# Mutating a minibinder against a Vibrio EAL domain protein

The target is an EAL domain-containing protein from Vibrio.

Target sequence: AIGQQILLQACRDTYQAIQSNQWPSDFQLHVNISVNQLSCPDFVDTVTNVLDITKLPASNLTLEITESRIIDSAPTTLENMTKLRDMGIGIAIDDFGTGYSSLGYLHSLPFTCLKIDRTFINQLTKENLDSSVVAAVINITAGLKTNVVAEGVEDSTQAQLLRSLGCHQVQGFYYSRPIPLDEWPTHLVNMK

Starting binder sequence: MPRFLRARVRIRLSELSRLYREAAEFSRRVFPGAPPSFYIDLDDVDENGEIDVEVRMADRVDAQ

Co-folded model of the target and the binder:
């Protein structure tokens, strides 16, 4: 119930921001969801109703799920993921590589984007580049015509290695504690 | 190397539209060419009805 209110408000405000030209029409709202939420039989209907009420197009919403929890999930989880993706909603799998799962199941998961965990990025070298798990993931996602994002990129050497493998979307880390809204513009200036 | 920023902001849900506006203004000045991305966790509501919203900003990649 509380999660429904958050989703409704976020989608409403996102649609309003797009309509007011604050953001472009292809802007993406990312919402992290748990496997427990995704596995609920009513979850697809809940999301559908929110999009209908708020008028936010499905293509402006991305739902993010942690990889390790999907493996152990009920069959309804994959069914709901497929239904949501088929509606045009983005499905991102986060923290890929932190579980013991194999690359073989990636073909069966209905994702639109995959995020490679920083632990694999930190292990990447020129010497292991072509034989790395990272290279394998990039090749699989290219074959599936899905997006891949590398997380935890800390220097230009890592970025260059990833670009050479065909990964052009990278994210670094610049951590902060949660900041009150009134303080955040000042805090960002100090962060550089 | 492209610059990026990852910041978490604690807000009441009613403040989301203000966060959107302020982030857009900051992004246009500091990370021109790309809008910020917003990440909300549906399970992360505290006892005061506040949530953490993660704002991510990055340089435009296609300029490389």
């Amino acid at each position: 119930a509380i999660g429904q209110q958050i989703l409704l408000q976020a989608c409403r405000d996102t649609y309003q921001a797009i309509q007011s030209n604050q953001w472009p029409s292809d802007f993406q709202l990312h919402v992290n969801i748990s496997v427990n939420q995704l596995s609920c039989p009513d979850f697809v209907d809940t999301v559908t109703n929110v999009l209908d009420i708020t008028k936010l197009p499905a293509s402006n919403l991305t739902l993010e799920i942690t990889e390790s929890r999907i493996i152990d999930s009920a069959p309804t989880t994959l069914e709901n993921m497929t239904k949501l993706r088929d509606m045009g909603i983005g499905i991102a799998i986060d923290d890929f590589g932190t579980g013991y799962s194999s690359l073989g199941y990636l073909h069966s998961l209905p994702f639109t984007c995959l995020k490679i965990d920083r632990t694999f990025i930190n292990q990447l070298t020129k010497e292991n580049l072509d034989s790395s798990v990272v290279a394998a993931v990039i090749n699989i996602t290219a074959g599936l015509k899905t997006n891949v994002v590398a997380e935890g990129v800390e220097d230009s050497t890592q970025a260059q290695l990833l670009r050479s493998l065909g990964c052009h979307q990278v994210q670094g880390f610049y951590y902060s504690r949660p900041i009150p809204l009134d303080e955040w513009p000042t805090h960002l200036v100090n962060m550089k | 190397m492209p610059r990026f920023l990852r910041a978490r902001v604690r807000i009441r849900l009613s403040e989301l539209s203000r966060l959107y506006r302020e982030a857009a203004e900051f992004s246009r000045r500091v990370f021109p060419g790309a809008p910020p991305s917003f990440y909300i966790d549906l399970d992360d509501v505290d006892e005061n009805g506040e949530i953490d919203v993660e704002v991510r900003m990055a340089d435009r990649v296609d300029a490389q």

All structures and binding outcomes here are computed predictions, and none has been measured.

## 1. I11->S, V45->I and R56->Q

If the binder takes on I11->S, V45->I and R56->Q, its engagement with the target is predicted to be greatly impaired. In the starting design, I11 rests on target L181, V45 touches target I2 and I6, and R56 forms a salt bridge with target E151 and a hydrogen bond with target Q171. The variant cannot be placed reliably, so lost hydrophobic contact and lost charge pairing are only possible causes.

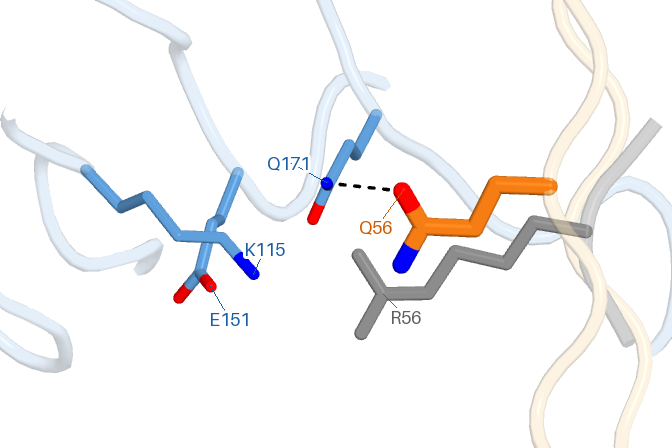
Binder R56->Q beside target K115, E151 and Q171, with the old side chain gray, the new one orange and target residues blue. Here and below, any dashes link polar atoms that lie close in one sampled model; the description keeps to bonds found in a majority of the models.

## 2. A7->L, L16->V and F26->W

The modelled interaction of the A7->L, L16->V and F26->W variant loses strength against the starting design. Binder A7 originally grazes target W184 and L188, while on the binder's helix L16 meets target A10 and D13 and F26 meets target L188. No dependable structure emerges, though enlarging two side chains near target L188 might crowd that patch.

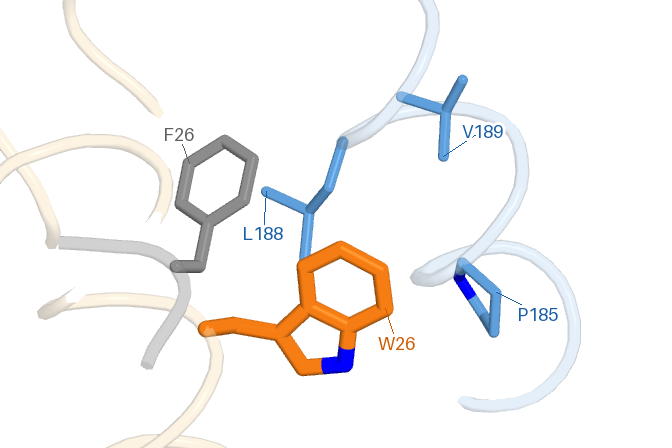
Binder F26->W with target P185, L188 and V189.

## 3. L13->F and I40->V

Adding L13->F and I40->V to the binder is expected to make binding much weaker. Binder L13 lies in a loop against target I6 and Q9, and I40, in the binder's second strand, forms backbone hydrogen bonds with target H30 and N32. Valine could make the same bonds, and with the new arrangement uncertain, the contacts do not explain the loss.

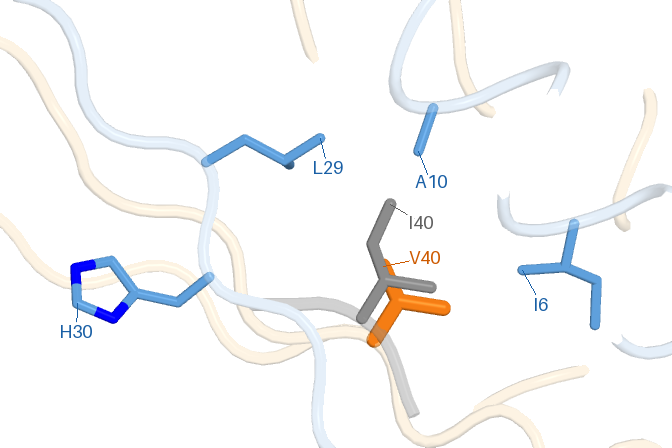
Binder I40->V with target I6, A10, L29 and H30.

## 4. F38->Q and Y39->S

The F38->Q and Y39->S variant's predicted affinity stays about level with the starting design. Binder Q38 keeps the contact with target F27, loses target W23, and moves its backbone pairing from target H30 to Q28. Binder S39 touches target Q28 and H30 but gives up the tyrosine's reach to target E64 and K115. The strand seems able to compensate by shifting, but neither mutation is kept.

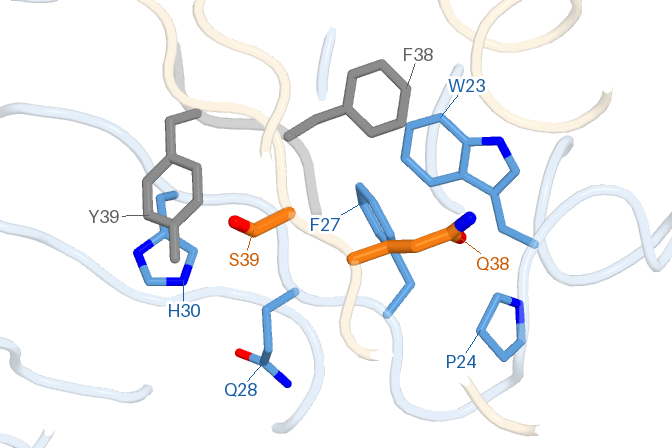
Binder F38->Q and Y39->S, with the old binder overlaid on the new pose, near target W23, P24, F27, Q28 and H30.

## 5. F4->M, R8->E and L42->N

With F4->M, R8->E and L42->N installed, the design is predicted to be an inferior binder. Beforehand, binder F4 touches target G172 and F173, binder R8 lies on target P178, and binder L42 nestles among target I6, L7, V31, I33 and Q37. The variant's placement is unresolved, so the effects of removing a ring, reversing a charge and making a loop residue polar cannot be separated.

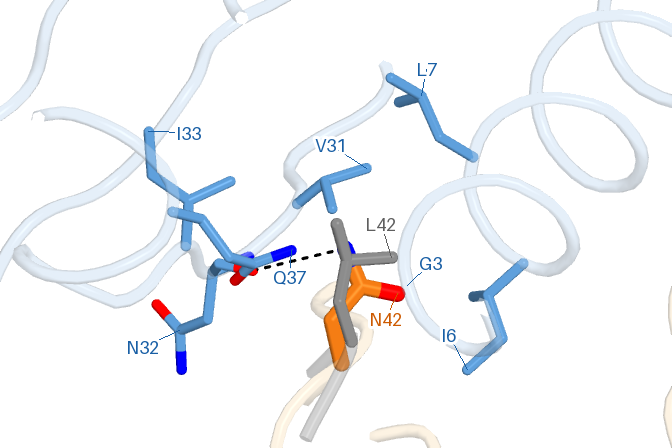
Binder L42->N with target I6, L7, V31, N32, I33 and Q37.

## 6. L5->V and I40->F

Together, L5->V and I40->F are roughly binding-neutral in the prediction. Binder V5 keeps target M191 and trades target L188 for Y175. Binder F40 reaches target I6, A10 and V31, but loses the backbone bond to target H30. Extra hydrophobic packing may offset poorer strand pairing. The starting design remains the best so far.

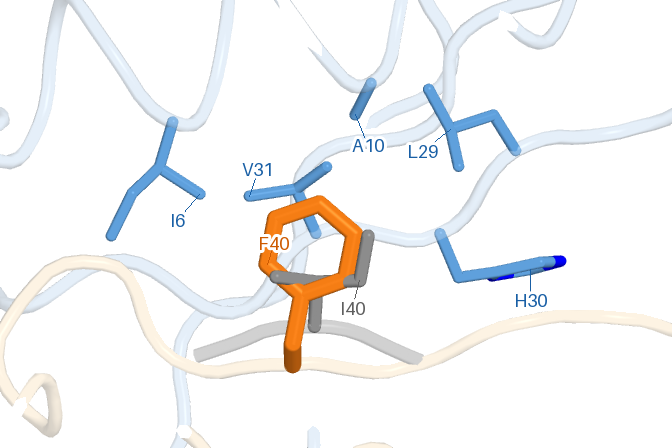
Binder I40->F with target I6, A10, L29, H30 and V31.

## 7. A23->G, F26->I and M57->A

If the binder takes on A23->G, F26->I and M57->A, its engagement is expected to be impaired. Binder A23 and F26 originally cover target W184 and L188 respectively, and binder M57 just brushes W184. The new contacts are uncertain, but all three mutations trim side chains facing one hydrophobic patch, and glycine may also loosen the helix.

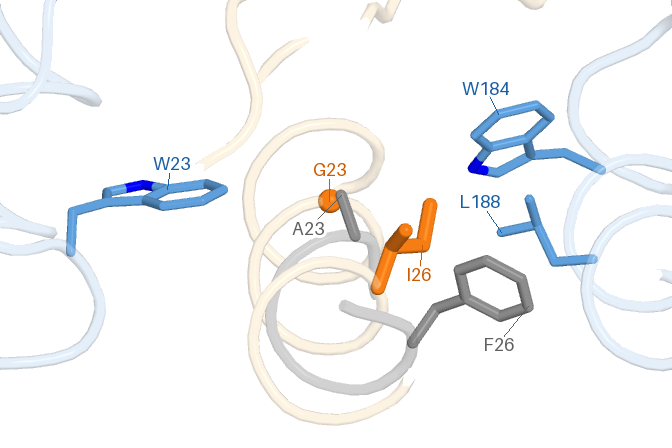
Binder F26->I and A23->G with target W23, W184 and L188.

## 8. L5->I and L16->S

The computed interaction of the L5->I and L16->S variant loses strength against the starting design. Binder L5 normally leans on target L188 and M191, and binder L16 on target A10 and D13. The variant has no trustworthy bound model. Small, polar serine may fail to replace leucine's packing, although isoleucine's different branching could also matter.

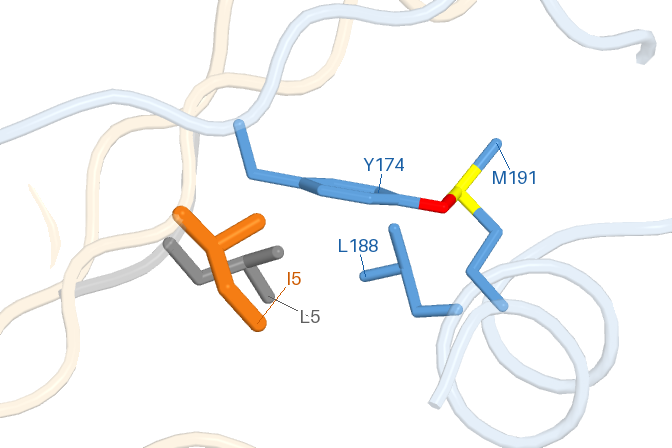
Binder L5->I with target Y174, L188 and M191.

## 9. P36->G, L42->Q and M57->Y

Adding P36->G, L42->Q and M57->Y is predicted to make binding tighter. Binder G36 largely lets go of target W23, but Y57, in the binder's third strand, now packs against target W23 and W184, where methionine made only glancing contact with W184. Binder Q42 exchanges leucine's hydrophobic contacts for hydrogen bonds to target Q37 and the backbone of target N32.

Both the aromatic packing and the amide's bonds plausibly help, though neither is tested alone. This becomes the best design so far, and all three mutations carry forward.

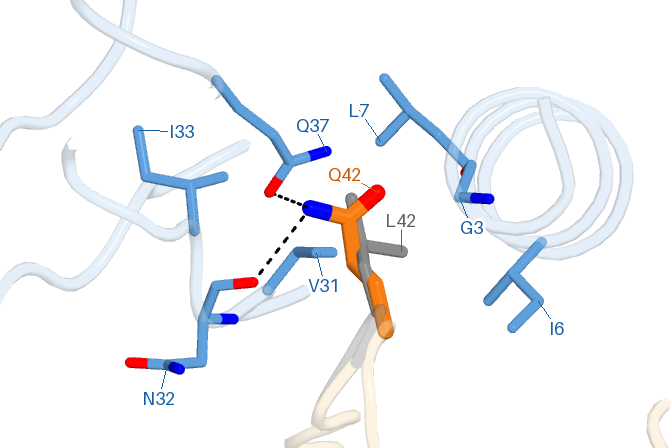
Binder L42->Q with target I6, L7, V31, N32, I33 and Q37.

## 10. R3->N and R10->Q

The R3->N and R10->Q variant's predicted affinity sinks far below that of the best design so far. Binder R3 has no lasting target contact, and binder R10 bonds to target I179 and L181 through its backbone, as glutamine also could. Two positive charges disappear and no reliable complex is found, but the old contacts do not account for so large a drop.

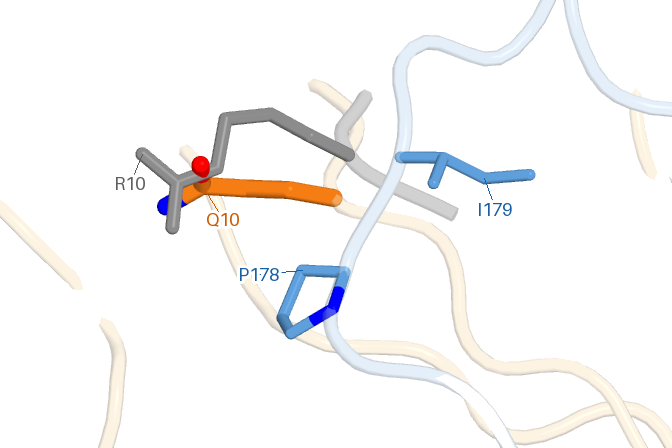
Binder R10->Q with target P178 and I179.

## 11. I11->V and S27->H

With I11->V and S27->H installed, the design is expected to be a superior binder. Each position keeps its partner: binder V11 touches target L181, and binder H27, on the helix, touches target W23. Histidine's ring may offer the tryptophan more surface than serine does. Nearby, binder L16 gains target Q9, and binder Y20 gains a hydrogen bond to the backbone of target A10 while losing its packing against target W23. Both mutations are kept in the new best design so far.

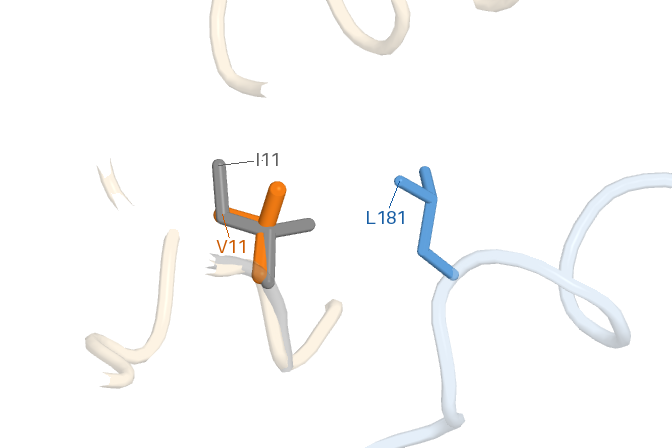
Binder I11->V with target L181.

## 12. F4->S, R8->P and E15->D

The combination of F4->S, R8->P and E15->D is computed to be about binding-neutral. Binder S4 only skims target G172, where phenylalanine covered target V153, V170 and G172. Binder P8 retains both the contact with target P178 and the backbone bond with target I179, and binder D15 still touches target L181. These retained contacts may explain the tolerance. The mutations are not adopted.

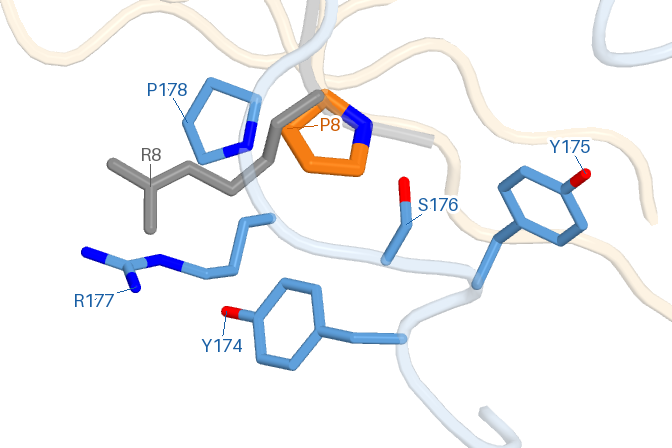
Binder R8->P with target Y174, Y175, S176, R177 and P178.

## 13. L19->F, F38->V and I40->L

If the binder takes on L19->F, F38->V and I40->L, its modelled engagement is severely impaired. Locally, little looks amiss: binder F19 still meets target L181 and W184, binder V38 adds target W23, and binder L40 swaps target L29 for I6 and V31, with strand pairing intact. Elsewhere, binder V11, L13 and L16 lose target L181, Q9 and A10 respectively. The new shapes may displace these residues, but the contacts only partly explain the size of the loss.

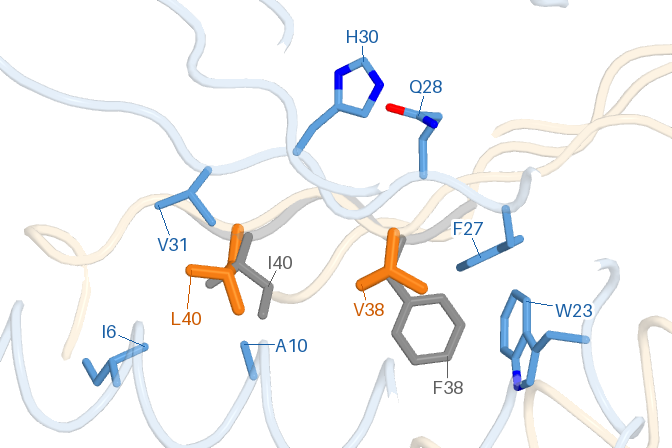
Binder I40->L and F38->V with target I6, A10, W23, F27, Q28, H30 and V31.

## 14. S17->P and Y39->H

The predicted interaction of the S17->P and Y39->H variant loses strength against the best design so far. Binder P17 touches target D13 but lacks the amide hydrogen that likely supplied serine's backbone bond to it. Binder H39 stays on target H30, leaves target N32 and hydrogen-bonds to target E64. Binder R8, V11 and L16 also shed contacts, so proline may disturb how the helix and first strand sit, though its effect is not isolated.

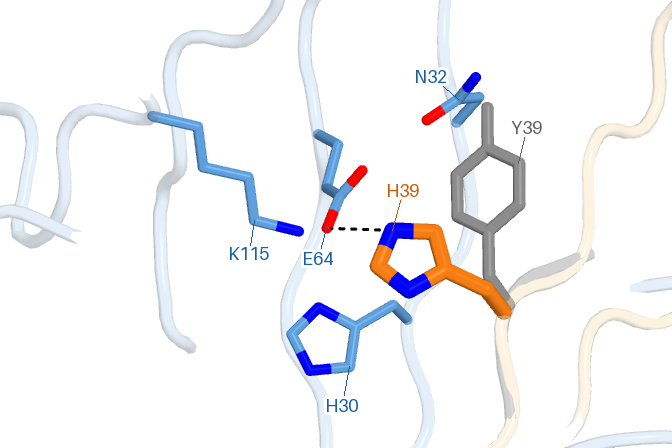
Binder Y39->H with target H30, N32, E64 and K115.

## 15. I40->K, Y57->F and R60->Q

Adding I40->K, Y57->F and R60->Q is expected to make binding far weaker. In the best design so far, I40 lies against target L29, Y57 against target W23, and R60 only grazes target H168 and Q169. The variant's contacts cannot be assigned with confidence. Placing lysine's charge in hydrophobic surroundings is a plausible cost, and losing the tyrosine hydroxyl may contribute.

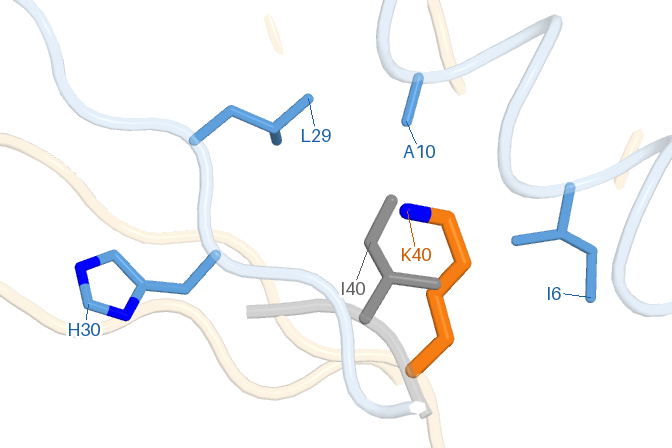
Binder I40->K with target I6, A10, L29 and H30.

## 16. F4->S, R8->P and Y39->H

The F4->S, R8->P and Y39->H variant's predicted affinity rises above that of the best design so far. Binder S4 hydrogen-bonds to the backbone of target G172, and binder P8 adds target Y174 while keeping target P178 and I179. Binder H39 leaves target E64, stays on target H30 and hydrogen-bonds to target N32. Next to it, binder I40 gains target I2 and I6, and binder D41 bonds to the backbone of target A1.

These mutations bring no gain in designs 12 and 14. They may work cooperatively, or E15->D and S17->P may mask their benefit there. All three carry forward.

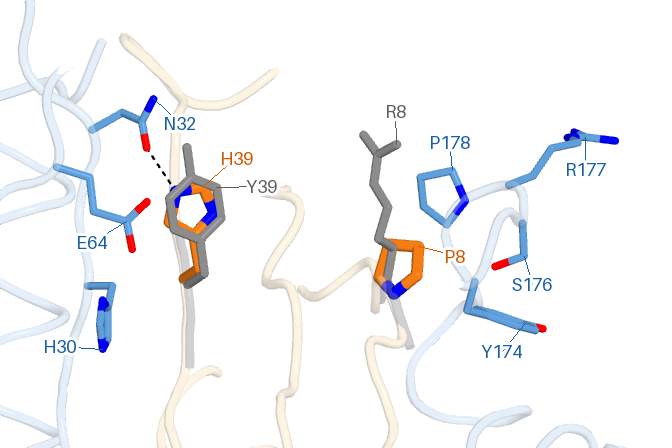
Binder R8->P and Y39->H with target H30, N32, E64, Y174 and P178.

## 17. A7->Y, H39->Y and V61->N

With A7->Y, H39->Y and V61->N installed, the design is modelled as an inferior binder. Binder Y7 reaches target Y175 and M191, where alanine made little contact. Binder N61 keeps valine's partner, target H168, and adds hydrogen bonds to target A159, R163 and C167. However, restoring binder Y39 removes the hydrogen bond to target N32, and binder I40 and L5 lose target I2 and L188. The added contacts apparently fail to repay these losses.

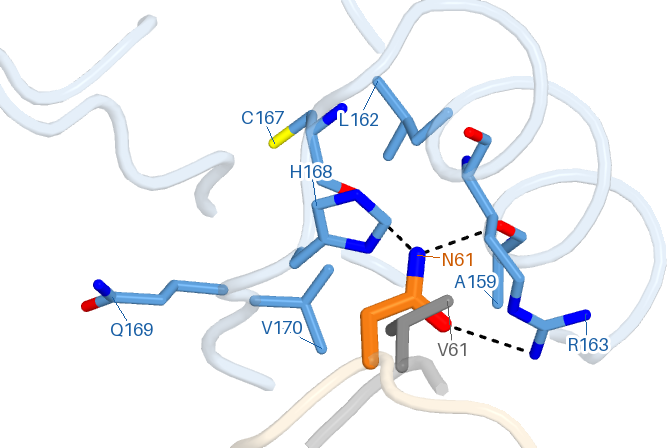
Binder V61->N with target A159, R163, C167, H168 and V170.

## 18. P8->R, V61->E and D62->A

The set of P8->R, V61->E and D62->A is a predicted loss for binding. Binder R8 keeps target P178 and I179 but loses target Y174. Binder E61 slips almost off target H168, and binder A62 loses aspartate's faint contacts with target R163 and H168. Binder H39 also loses its bond to target N32, and binder I40 leaves target I2 and I6. This echoes design 17 and suggests that the seating of the second strand matters.

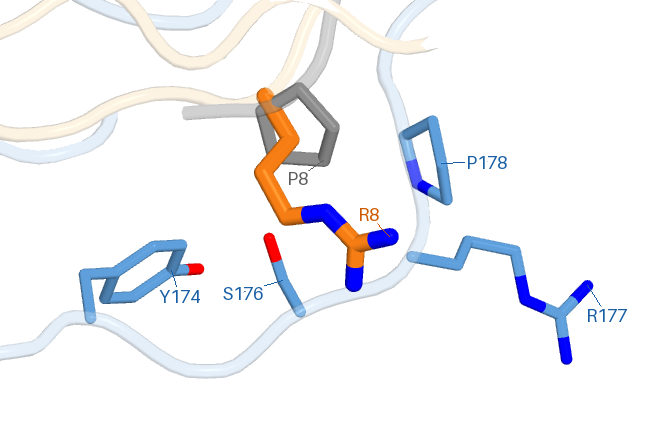
Binder P8->R with target Y174, S176, R177 and P178.

## The best design overall

Design 16 is the best, and it is predicted to bind far better than the starting design. It carries F4->S, R8->P, I11->V, S27->H, P36->G, Y39->H, L42->Q and M57->Y.

Final binder sequence: MPRSLRAPVRVRLSELSRLYREAAEFHRRVFPGAPGSFHIDQDDVDENGEIDVEVRYADRVDAQ

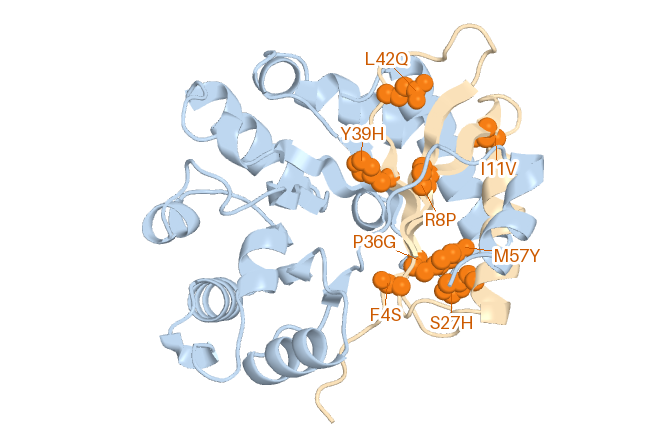
The whole final complex, with the target pale blue, the binder pale orange and the side chains that differ from the start as orange spheres.

## What this target wants from a binder

The predictions favor a binder that pairs its backbone with two stretches of the target: binder positions 8 and 10 with target I179 and L181, and binder positions 38 and 40 with target Q28, H30 and N32. Hydrophobic side chains support this pairing, with binder L5, V9, V11, L19, F26 and V55 covering target L181, W184, L188 and M191, and binder I40 meeting target I2 and I6. Binder L16 and Y20 lie along the target helix around A10 and D13, while binder R18 and R56 form salt bridges with target D182 and E64.

The favored combinations put rings at binder positions 27 and 57 against target W23, and proline at position 8 against target Y174 and P178. They also place serine at 4 and histidine at 39 for hydrogen bonds, and accept glutamine at 42.

The predictions disfavor combinations that shrink binder L16, trim positions 23, 26 and 57 together, put serine at 11, proline at 17 or lysine at 40, or replace R10 or R56 with glutamine. Even valine and leucine at 40 appear in much poorer designs, although phenylalanine is tolerated. Because every design changes several residues, these preferences apply most safely to the combinations in which they appear.